# Antibody mutations against an ArnR1-like winged helix-turn-helix protein

The target is an ArnR1-like winged helix-turn-helix domain-containing protein from a Candidatus Bathyarchaeota archaeon.

Target sequence: MAFERKFQLVKAVLLKLEKKPMRWTPLLKAMIQECGSPPRLYYTLKFLEKNGFAEKILIKDKPHWNITPKGRELLKALLFDAKN

Starting Fv, with heavy (HC) and light (LC) chains each numbered sequentially: VH: QVQLQESGPGLVKPSETLSLTCTVSGGSVSNDDYYWGWIRQPPGKGLEWIGSIYDGIPIGYNPSLKSRVTISVDTSKNQFSLKMNSMTAADTAVYYCARLKSLDADSDSDSFGYYFDYWGQGTLVTVSS VL: QSALTQPPSVSGAPGQRVAISCTGSSAYISEDIDVHWYQQLPRTAPKLLIYGNNKRPSGVPDRFSGSQSGTSASLVITGLQPEDEADYFCQSTTTDESITVFGTGTKVTVL

Predicted complex (target, then binder):
């Protein structure tokens, strides 16, 4: 189902960003197998940004995607649901 | 300053495979800020995107060409390449390599897409019967 | 037929203002899809002129400007100069499959 795939992508993206902030291209490289296309990753990131789960930050003057505290709480909830 | 230079044959027979190489200088094909792509332009006509790649990972291919196109990267030579099978007269064009940036990599961007910030000088490929 | 349509040609005298339209469906131009513009001088490679609808790279004169509204984009050249005689192309990337498309091209003639 498209809805269930969206939650799997959200979880997978947040897991990558939990480790460190990431530039778009390295994040795409890490996610391309799961998202299947660059637009799908882009819209997942925009969904996360709109809802306050991710943000863009500057590291050495380059934009990085970064998980927010709200995003870490969402990830925690998503990981708990998967175990149960 | 980054510079891109296309190299390869100027003449290809129908049904044969085109192989072109783009040599990058003043920058690295492995730089995570940039992507690499191929565009072509038939004489007197418009521009047609062929495909784009990052360090061995295809970011996209033109759907009308995808079945016969492969783009690859050789990081040790700081090069990326185009292979196009089953060439026909309709494939006669100037072939450009180019560097791309993602809009999402820009701090100001709220939009999706790629744009071509540096181009090679182009190489004419003629498919002659 | 073409995903991004431009007028085949526009012309103006030195000092005049010319505008080049670029139109498509919402799959190619929308609030989520920016338009980029390239100048191609005779017998040369294209050069980036405008990106992200309205941003100029370093070295591009401020008489070049871009805008986007709805499913249409526009490149405007004010104070037209003889060296602006060239072909101009718009470009975008689709959001569903990441397909890059160029406009049909516009020849600018300086009278």
């Amino acid at each position: 189902m498209a809805f269930e795939r969206k939650f799997q992508l959200v979880k997978a993206v947040l897991l990558k960003l939990e480790k460190k902030p990431m530039r778009w291209t390295p994040l795409l490289k890490a996610m391309i197998q799961e998202c299947g296309s660059p637009p799908r990753l882009y819209y997942t990131l925009k969904f996360l940004e709109k809802n306050g789960f991710a943000e863009k930050i500057l590291i050495k003057d380059k934009p990085h995607w970064n998980i927010t505290p709200k995003g870490r709480e969402l990830l925690k909830a998503l990981l708990f649901d998967a175990k149960n | 300053q980054v510079q891109l230079q296309e190299s390869g044959p100027g003449l290809v027979k129908p049904s044969e495979t085109l192989s072109l190489t783009c040599t990058v200088s003043g920058g690295s094909v492995s730089n995570d800020d940039y992507y690499w792509g191929w565009i072509r332009q038939p004489p007197g006509k418009g521009l047609e995107w062929i495909g784009s790649i990052y360090d061995g990972i295809p970011i996209g291919y033109n759907p009308s060409l995808k079945s016969r196109v492969t783009i690859s990267v050789d990081t040790s030579k700081n090069q990326f390449s185009l292979k196009m099978n089953s060439m026909t007269a309709a494939d006669t064009a100037v072939y450009y390599c180019a560097r791309l940036k993602s809009l999402d990599a820009d701090s100001d961007s709220d939009s999706f897409g790629y744009y071509f910030d540096y181009w090679g000088q182009g190489t004419l490929v003629t498919v002659s019967s | 037929q073409s995903a991004l349509t431009q007028p085949p040609s526009v012309s103006g005298a030195p000092g005049q203002r010319v505008a080049i339209s670029c139109t498509g469906s919402s799959a190619y131009i929308s609030e989520d899809i920016d338009v980029h513009w390239y100048q191609q001088l005779p017998r040369t490679a294209p050069k980036l002129l405008i990106y992200g609808n309205n941003k100029r790279p370093s070295g591009v004169p401020d008489r070049f400007s871009g805008s986007q509204s709805g499913t249409s984009a526009s490149l405007v050249i004010t104070g037209l100069q003889p060296e602006d005689e060239a072909d101009y192309f718009c470009q975008s990337t689709t959001t569903d499959e990441s397909i890059t498309v160029f406009g049909t091209g516009t020849k600018v003639t300086v009278l």

All structures and binding effects described here are computed predictions, and none has been measured.

## Round 1: HC D to G at position 32, LC T to E at position 93

Problem: What follows when CDR-H1 loses an acid and CDR-L3 gains one?

Solution: Predicted binding is reduced, so the start remains the working design. HC D32 forms a salt bridge with target R23 and touches P26, while LC T93 has no stable contact. Glycine cannot keep that bridge, a possible cause, but the variant cannot be placed reliably.

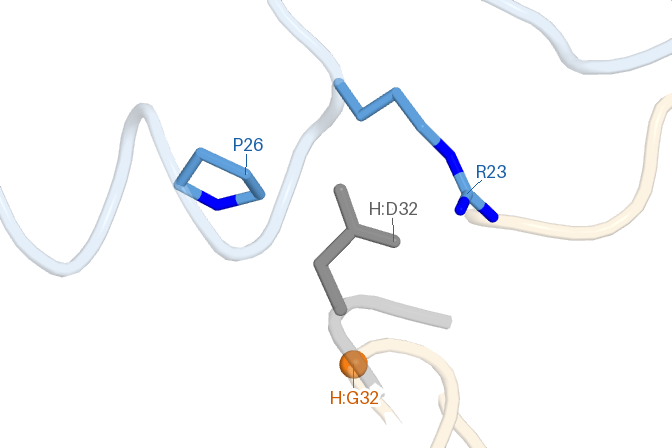
HC D to G at position 32 beside target R23 and P26, with the old side chain gray, the new one orange and target residues blue. In every panel, a dashed line is a polar contact in that particular model; the discussion ignores those that don't recur across predictions.

## Round 2: HC D to L at position 55, LC T to D at position 100

Problem: How does a leucine in CDR-H2 fare alongside an acid in CDR-L3?

Solution: The pair is predicted to boost binding and enters the working design. HC L55 trades a salt bridge with target K29 for packing, plausibly against the lysine's hydrocarbon stem. LC position 100 has no lasting contact either way. Elsewhere, HC I57 reaches target I32, HC D106 pairs with target R23, and HC F112 gains a backbone hydrogen bond with target Y43. Neither mutation can be credited alone.

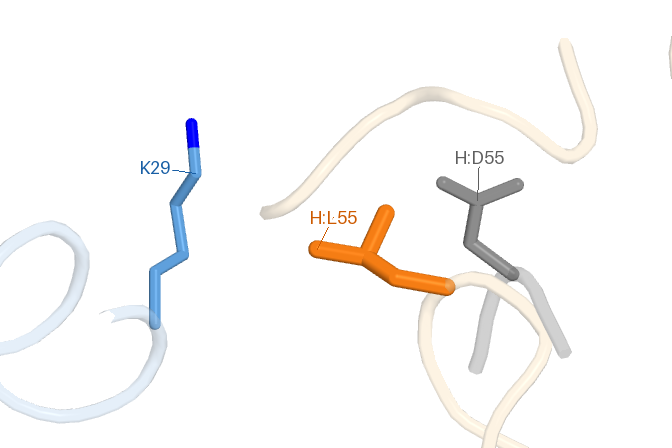
HC D to L at position 55 beside target K29, with the old binder overlaid on the new pose.

## Round 3: HC I to L at position 57, LC T to P at position 94

Problem: What do an isomer swap in CDR-H2 and a proline in CDR-L3 do?

Solution: The variant is a far poorer predicted binder and is dropped. HC I57 rests against target I32 and Q33, and LC T94 grazes target P39. Changed branching or a constrained backbone could be responsible, but no dependable pose emerges to tell.

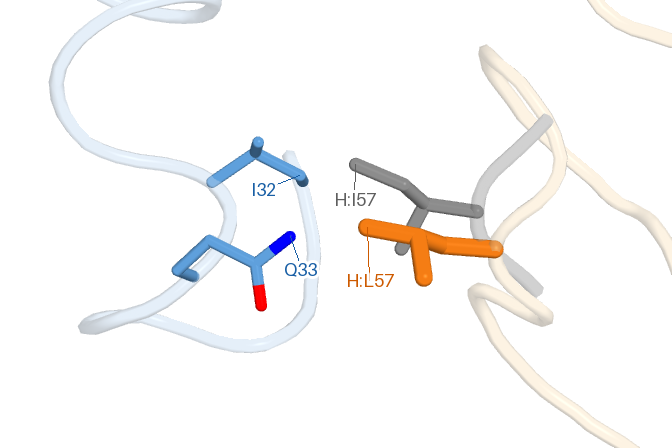
HC I to L at position 57 beside target I32 and Q33.

## Round 4: LC T to R at position 94

Problem: Does a long, positive side chain here in CDR-L3 matter?

Solution: Predicted binding is essentially unchanged, and the working design stays. LC T94 only brushes target P39, and arginine finds no consistent partner. This side chain seems to contribute little.

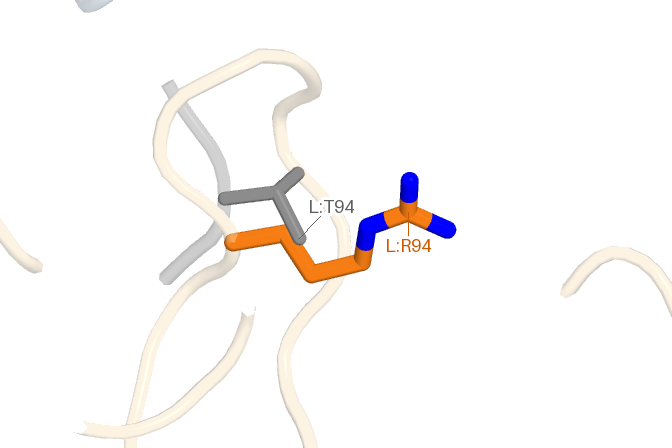
LC T to R at position 94, with no target residue near enough to draw.

## Round 5: LC T to R at position 93, LC T to A at position 95

Problem: What if one CDR-L3 threonine grows while another shrinks?

Solution: The predicted effect is negative, and neither mutation is kept. LC T93 skims target P39, while LC T95 lies against target Y43. Alanine offers that ring less surface, and arginine may be hard to fit, though the variant's placement is uncertain.

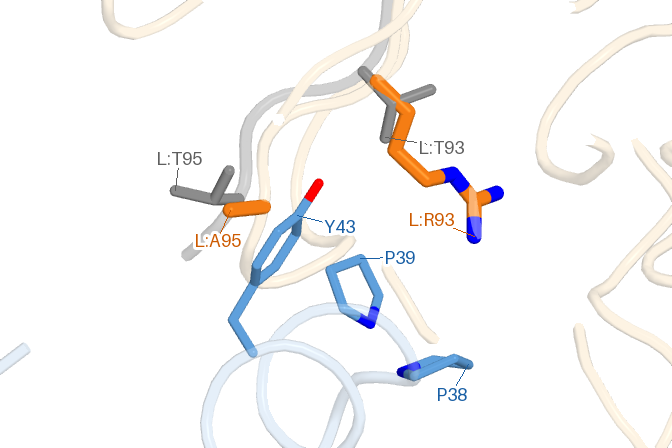
LC T to R at position 93 and T to A at position 95, overlaid on the earlier pose near target P38, P39 and Y43.

## Round 6: HC A to F at position 105, LC T to I at position 95

Problem: How does added hydrophobic bulk in both CDR3 loops fare?

Solution: It is predicted to diminish binding and is set aside. HC A105 touches target W24, and LC T95 touches target Y43. Larger hydrophobes can suit aromatic partners, but these may lack room. Without a trustworthy pose, that remains a guess.

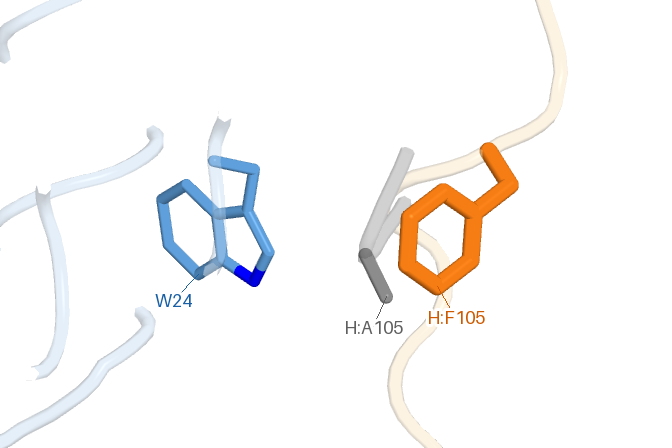
HC A to F at position 105, overlaid on the earlier pose beside target W24.

## Round 7: HC F to L at position 112, HC Y to L at position 114

Problem: What happens when two CDR-H3 aromatics become leucines?

Solution: This is a poorer predicted binder, so the working design stands. HC F112 spans target W24, P38, P39, Y42 and Y43, whereas leucine keeps only P39 and Y42. HC position 114 loses its hold on target P38 and P39. The loop gains some contacts and sheds others, including the salt bridge from HC D106 to target R23. Thinner coverage of the aromatic and proline patch is a likely cost.

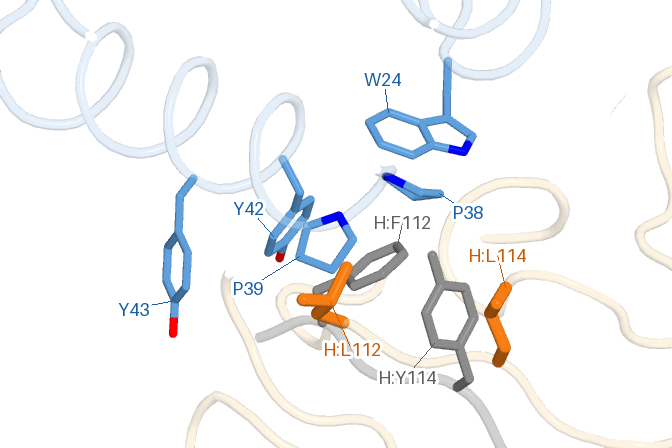
HC F to L at position 112 and Y to L at position 114 near target W24, P38, P39, Y42 and Y43.

## Round 8: HC A to P at position 105

Problem: What does a proline do here in CDR-H3?

Solution: Predicted binding is greatly improved, and this becomes the working design. Alanine touches target W24, while proline meets both W24 and Y42. LC D96 also gains a backbone hydrogen bond with target S37. Proline's compact ring sits well against aromatic faces and may also steady the loop.

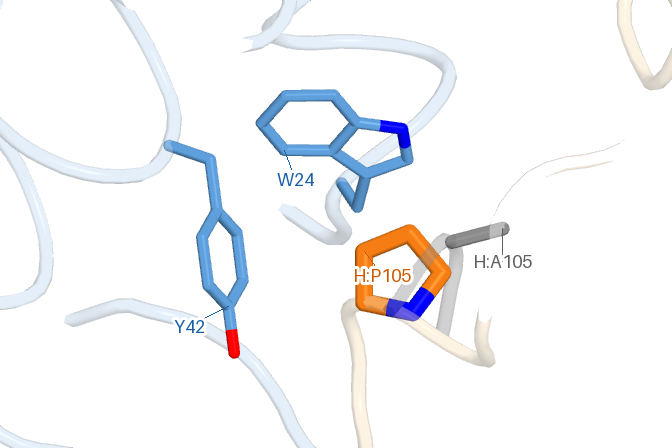
HC A to P at position 105 beside target W24 and Y42.

## Round 9: HC S to Y at position 107, LC S to F at position 98

Problem: How do aromatics fare in place of two CDR3 serines?

Solution: The predicted effect is strongly negative, and both serines stay. HC S107 makes a backbone hydrogen bond with target K56, and LC S98 sits against target P39. Large rings may crowd these close approaches, although the variant yields no reliable pose.

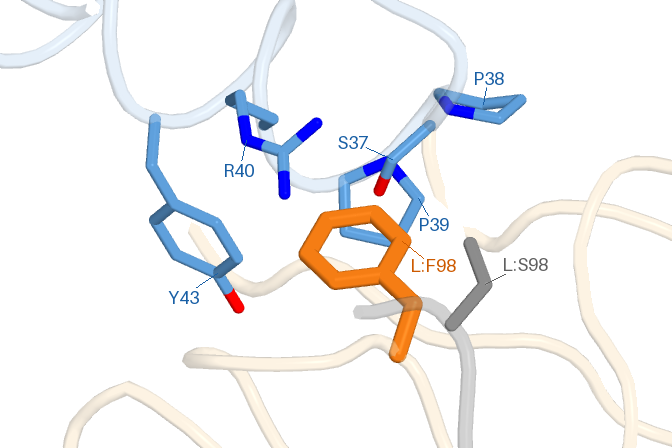
LC S to F at position 98, overlaid on the earlier pose near target S37, P38, P39, R40 and Y43.

## Round 10: HC Y to W at position 54, HC S to W at position 109

Problem: What do tryptophans in CDR-H2 and CDR-H3 bring?

Solution: They are predicted to diminish binding sharply and are discarded. HC W54 extends tyrosine's contact with target L28 to K29 and I32. HC W109 keeps the backbone hydrogen bond with target Y42 and adds packing against K56, P63 and W65. However, HC I57 leaves target Q33, and HC S107 and D108 lose their bonds to target K56. The new bulk may displace more useful interactions than it creates.

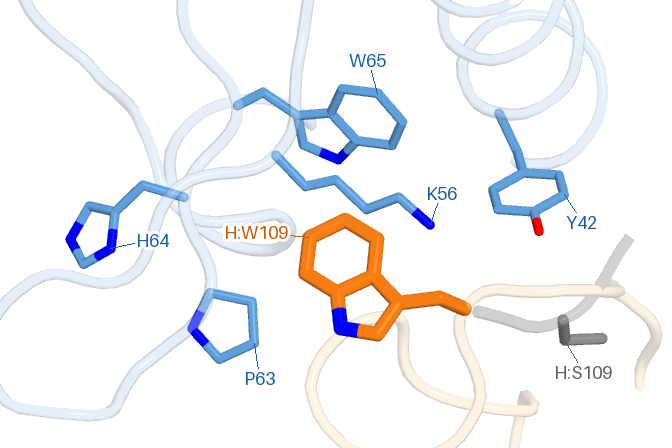
HC S to W at position 109 near target Y42, K56, P63 and W65.

## Round 11: HC L to V at position 55, HC F to Y at position 112

Problem: What follows from two conservative swaps in CDR-H2 and CDR-H3?

Solution: Predicted binding is greatly reduced, so neither is adopted. Valine may fall short of target K29, which HC L55 touches. Tyrosine adds a hydroxyl where HC F112 nestles among the target's rings, and burying it could be costly. The pose is too uncertain to test either idea.

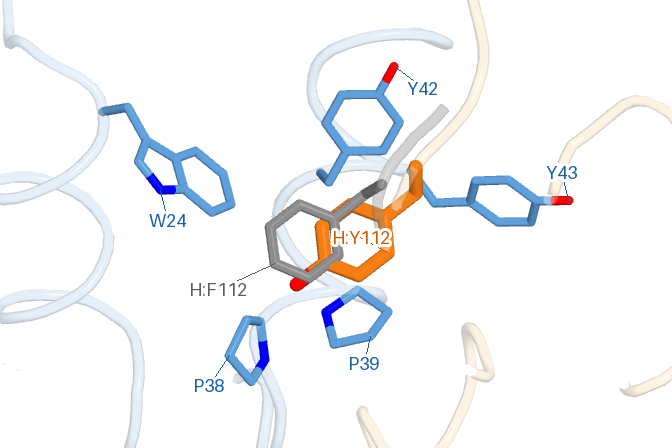
HC F to Y at position 112 among target W24, P38, P39, Y42 and Y43.

## Round 12: HC I to P at position 57, HC F to N at position 112

Problem: How does proline in CDR-H2 combine with a polar amide in CDR-H3?

Solution: The result is a much poorer predicted binder and goes no further. It replaces both HC I57, which covers target I32 and Q33, and the broadly engaged HC F112. No credible pose is found, but small, polar asparagine seems an unlikely substitute for the phenyl ring.

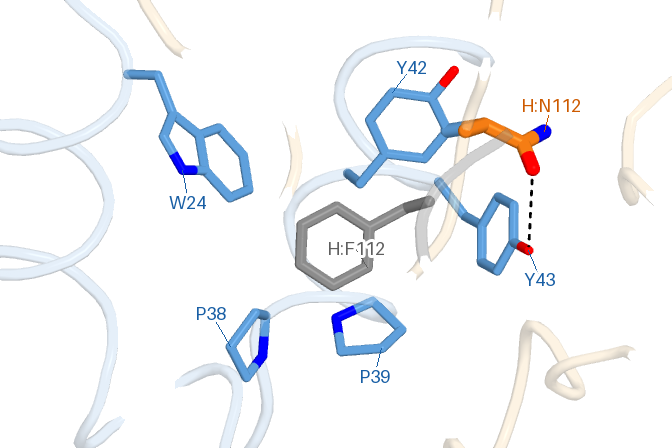
HC F to N at position 112 among target W24, P38, P39, Y42 and Y43.

## Round 13: HC D to F at position 33, HC Y to F at position 54

Problem: What do phenylalanines in CDR-H1 and CDR-H2 do?

Solution: Their predicted effect is strongly negative, leaving the working design as it is. HC D33 makes only glancing contact with target T25, and HC Y54 leans on target L28. The variant cannot be positioned with confidence, and these modest contacts do not explain the drop.

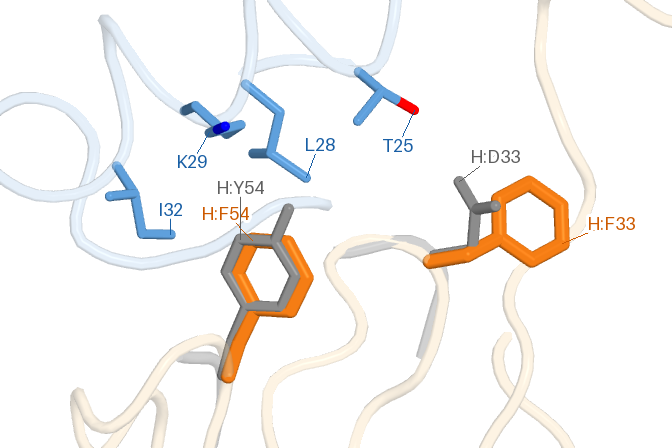
HC D to F at position 33 and Y to F at position 54 near target T25, L28, K29 and I32.

## Round 14: HC D to H at position 110, HC Y to L at position 114

Problem: What if CDR-H3 gives up an acid and an aromatic?

Solution: The variant is a better predicted binder and becomes the working design. HC D110 grazes target Y42, Y43 and K46, and histidine grazes only the tyrosines. HC L114 gives up contact with target P38 and P39, and LC D96 loses a backbone hydrogen bond with target R40. The contacts do not explain the gain. Since HC L114 is tolerated here, suspicion in round 7 falls on losing HC F112.

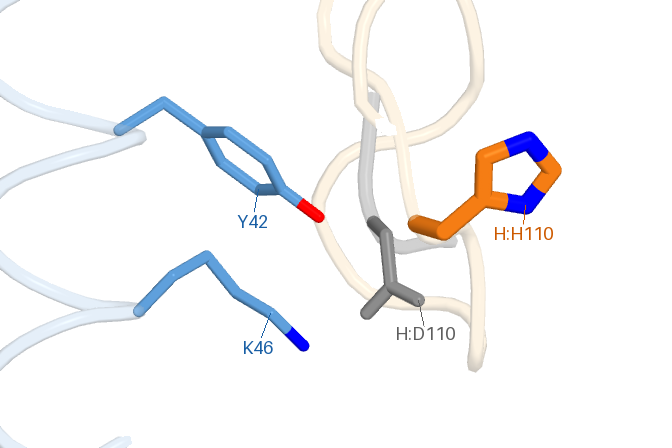
HC D to H at position 110 near target Y42 and K46.

## Round 15: HC P to F at position 105

Problem: How does an aromatic ring compare with proline in CDR-H3?

Solution: Predicted binding is sharply reduced, and proline stays. Phenylalanine still touches target W24 and Y42, and HC Y35 gains target L28. But HC D106 loses hydrogen bonds with target W24 and K56, as does HC S107 with K56. The large ring probably pushes this stretch of loop out of place.

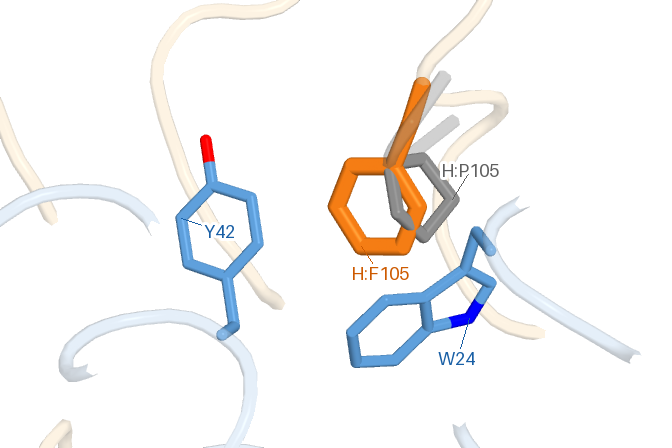
HC P to F at position 105 beside target W24 and Y42.

## Round 16: HC Y to D at position 35

Problem: What happens when a CDR-H1 tyrosine becomes an acid?

Solution: The mutation is predicted to diminish binding greatly and is not kept. HC Y35 lies against target P38. Aspartate presumably removes that packing and puts a charge beside a nonpolar surface, though its pose is unresolved.

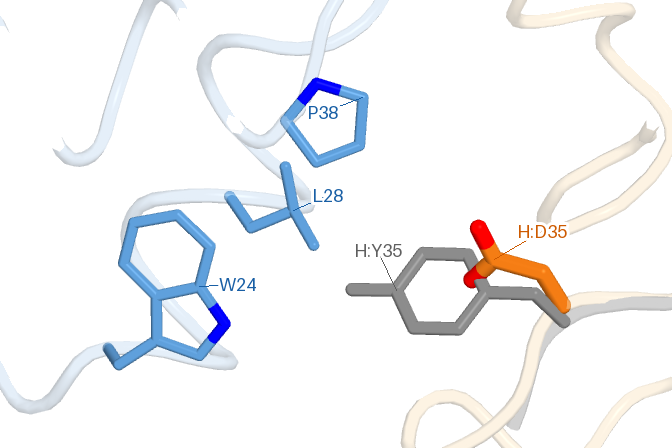
HC Y to D at position 35, overlaid on the earlier pose near target W24, L28 and P38.

## Round 17: HC D to E at position 32, HC P to L at position 105

Problem: How does a longer CDR-H1 acid fare with leucine in CDR-H3?

Solution: Predicted binding is about the same, so the working design is retained. HC E32 keeps aspartate's salt bridge with target K29 but loses contact with T25. HC L105 still meets target W24 and Y42 and adds a backbone hydrogen bond with K56. HC D108 pairs with target K46 but also nears the like-charged E49. Gains and losses may cancel, and leucine appears to fit where phenylalanine does not.

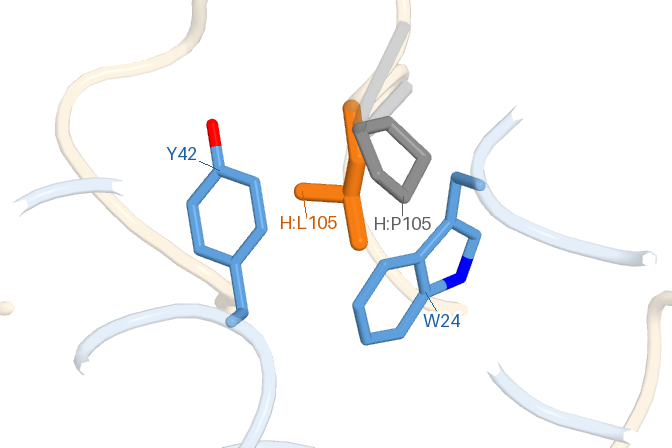
HC P to L at position 105 beside target W24 and Y42.

## The final design

The best design is that of round 14, a far better predicted binder than the start, with a confidently modelled interface. Its HC carries D to L at position 55, A to P at position 105, D to H at position 110 and Y to L at position 114. Its LC carries T to D at position 100.

Final sequence: VH: QVQLQESGPGLVKPSETLSLTCTVSGGSVSNDDYYWGWIRQPPGKGLEWIGSIYLGIPIGYNPSLKSRVTISVDTSKNQFSLKMNSMTAADTAVYYCARLKSLDPDSDSHSFGLYFDYWGQGTLVTVSS VL: QSALTQPPSVSGAPGQRVAISCTGSSAYISEDIDVHWYQQLPRTAPKLLIYGNNKRPSGVPDRFSGSQSGTSASLVITGLQPEDEADYFCQSTTTDESIDVFGTGTKVTVL

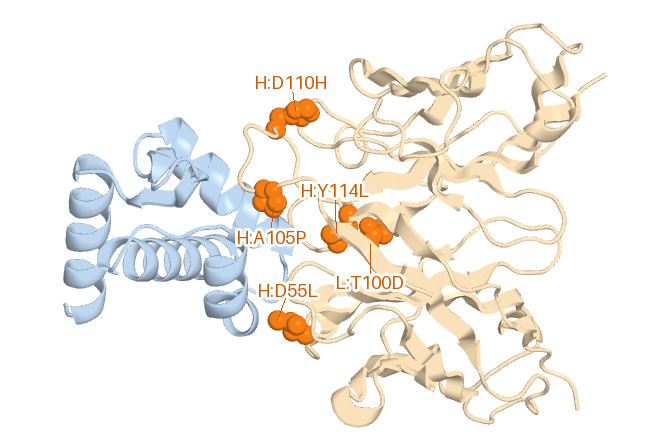
The final complex, with the target pale blue, the binder pale orange and side chains that differ from the start as orange spheres.

## What this target wants from a binder

The predictions favor close nonpolar cover of target W24, P38, P39, Y42 and Y43. That means phenylalanine at HC position 112, tyrosine at HC position 35, and proline, or perhaps leucine, at HC position 105. Small LC T95 and S98 line the same patch.

Along the target helix bearing L28, K29, I32 and Q33, they favor HC Y54, L55 and I57, with an acid at HC position 32. HC D106 and LC D96 meet target R23 and R40 with opposite charges, while HC S107 and S109 make backbone hydrogen bonds with target K56 and Y42.

The predictions disfavor phenylalanine at HC position 105, aspartate at HC position 35, and every variant that replaces HC F112 or I57 or puts aromatics in place of the interface serines. Those last variants all carry paired mutations, so individual blame is uncertain. Extra contact appears to offer little when it disrupts the bonds between CDR-H3 and target K56.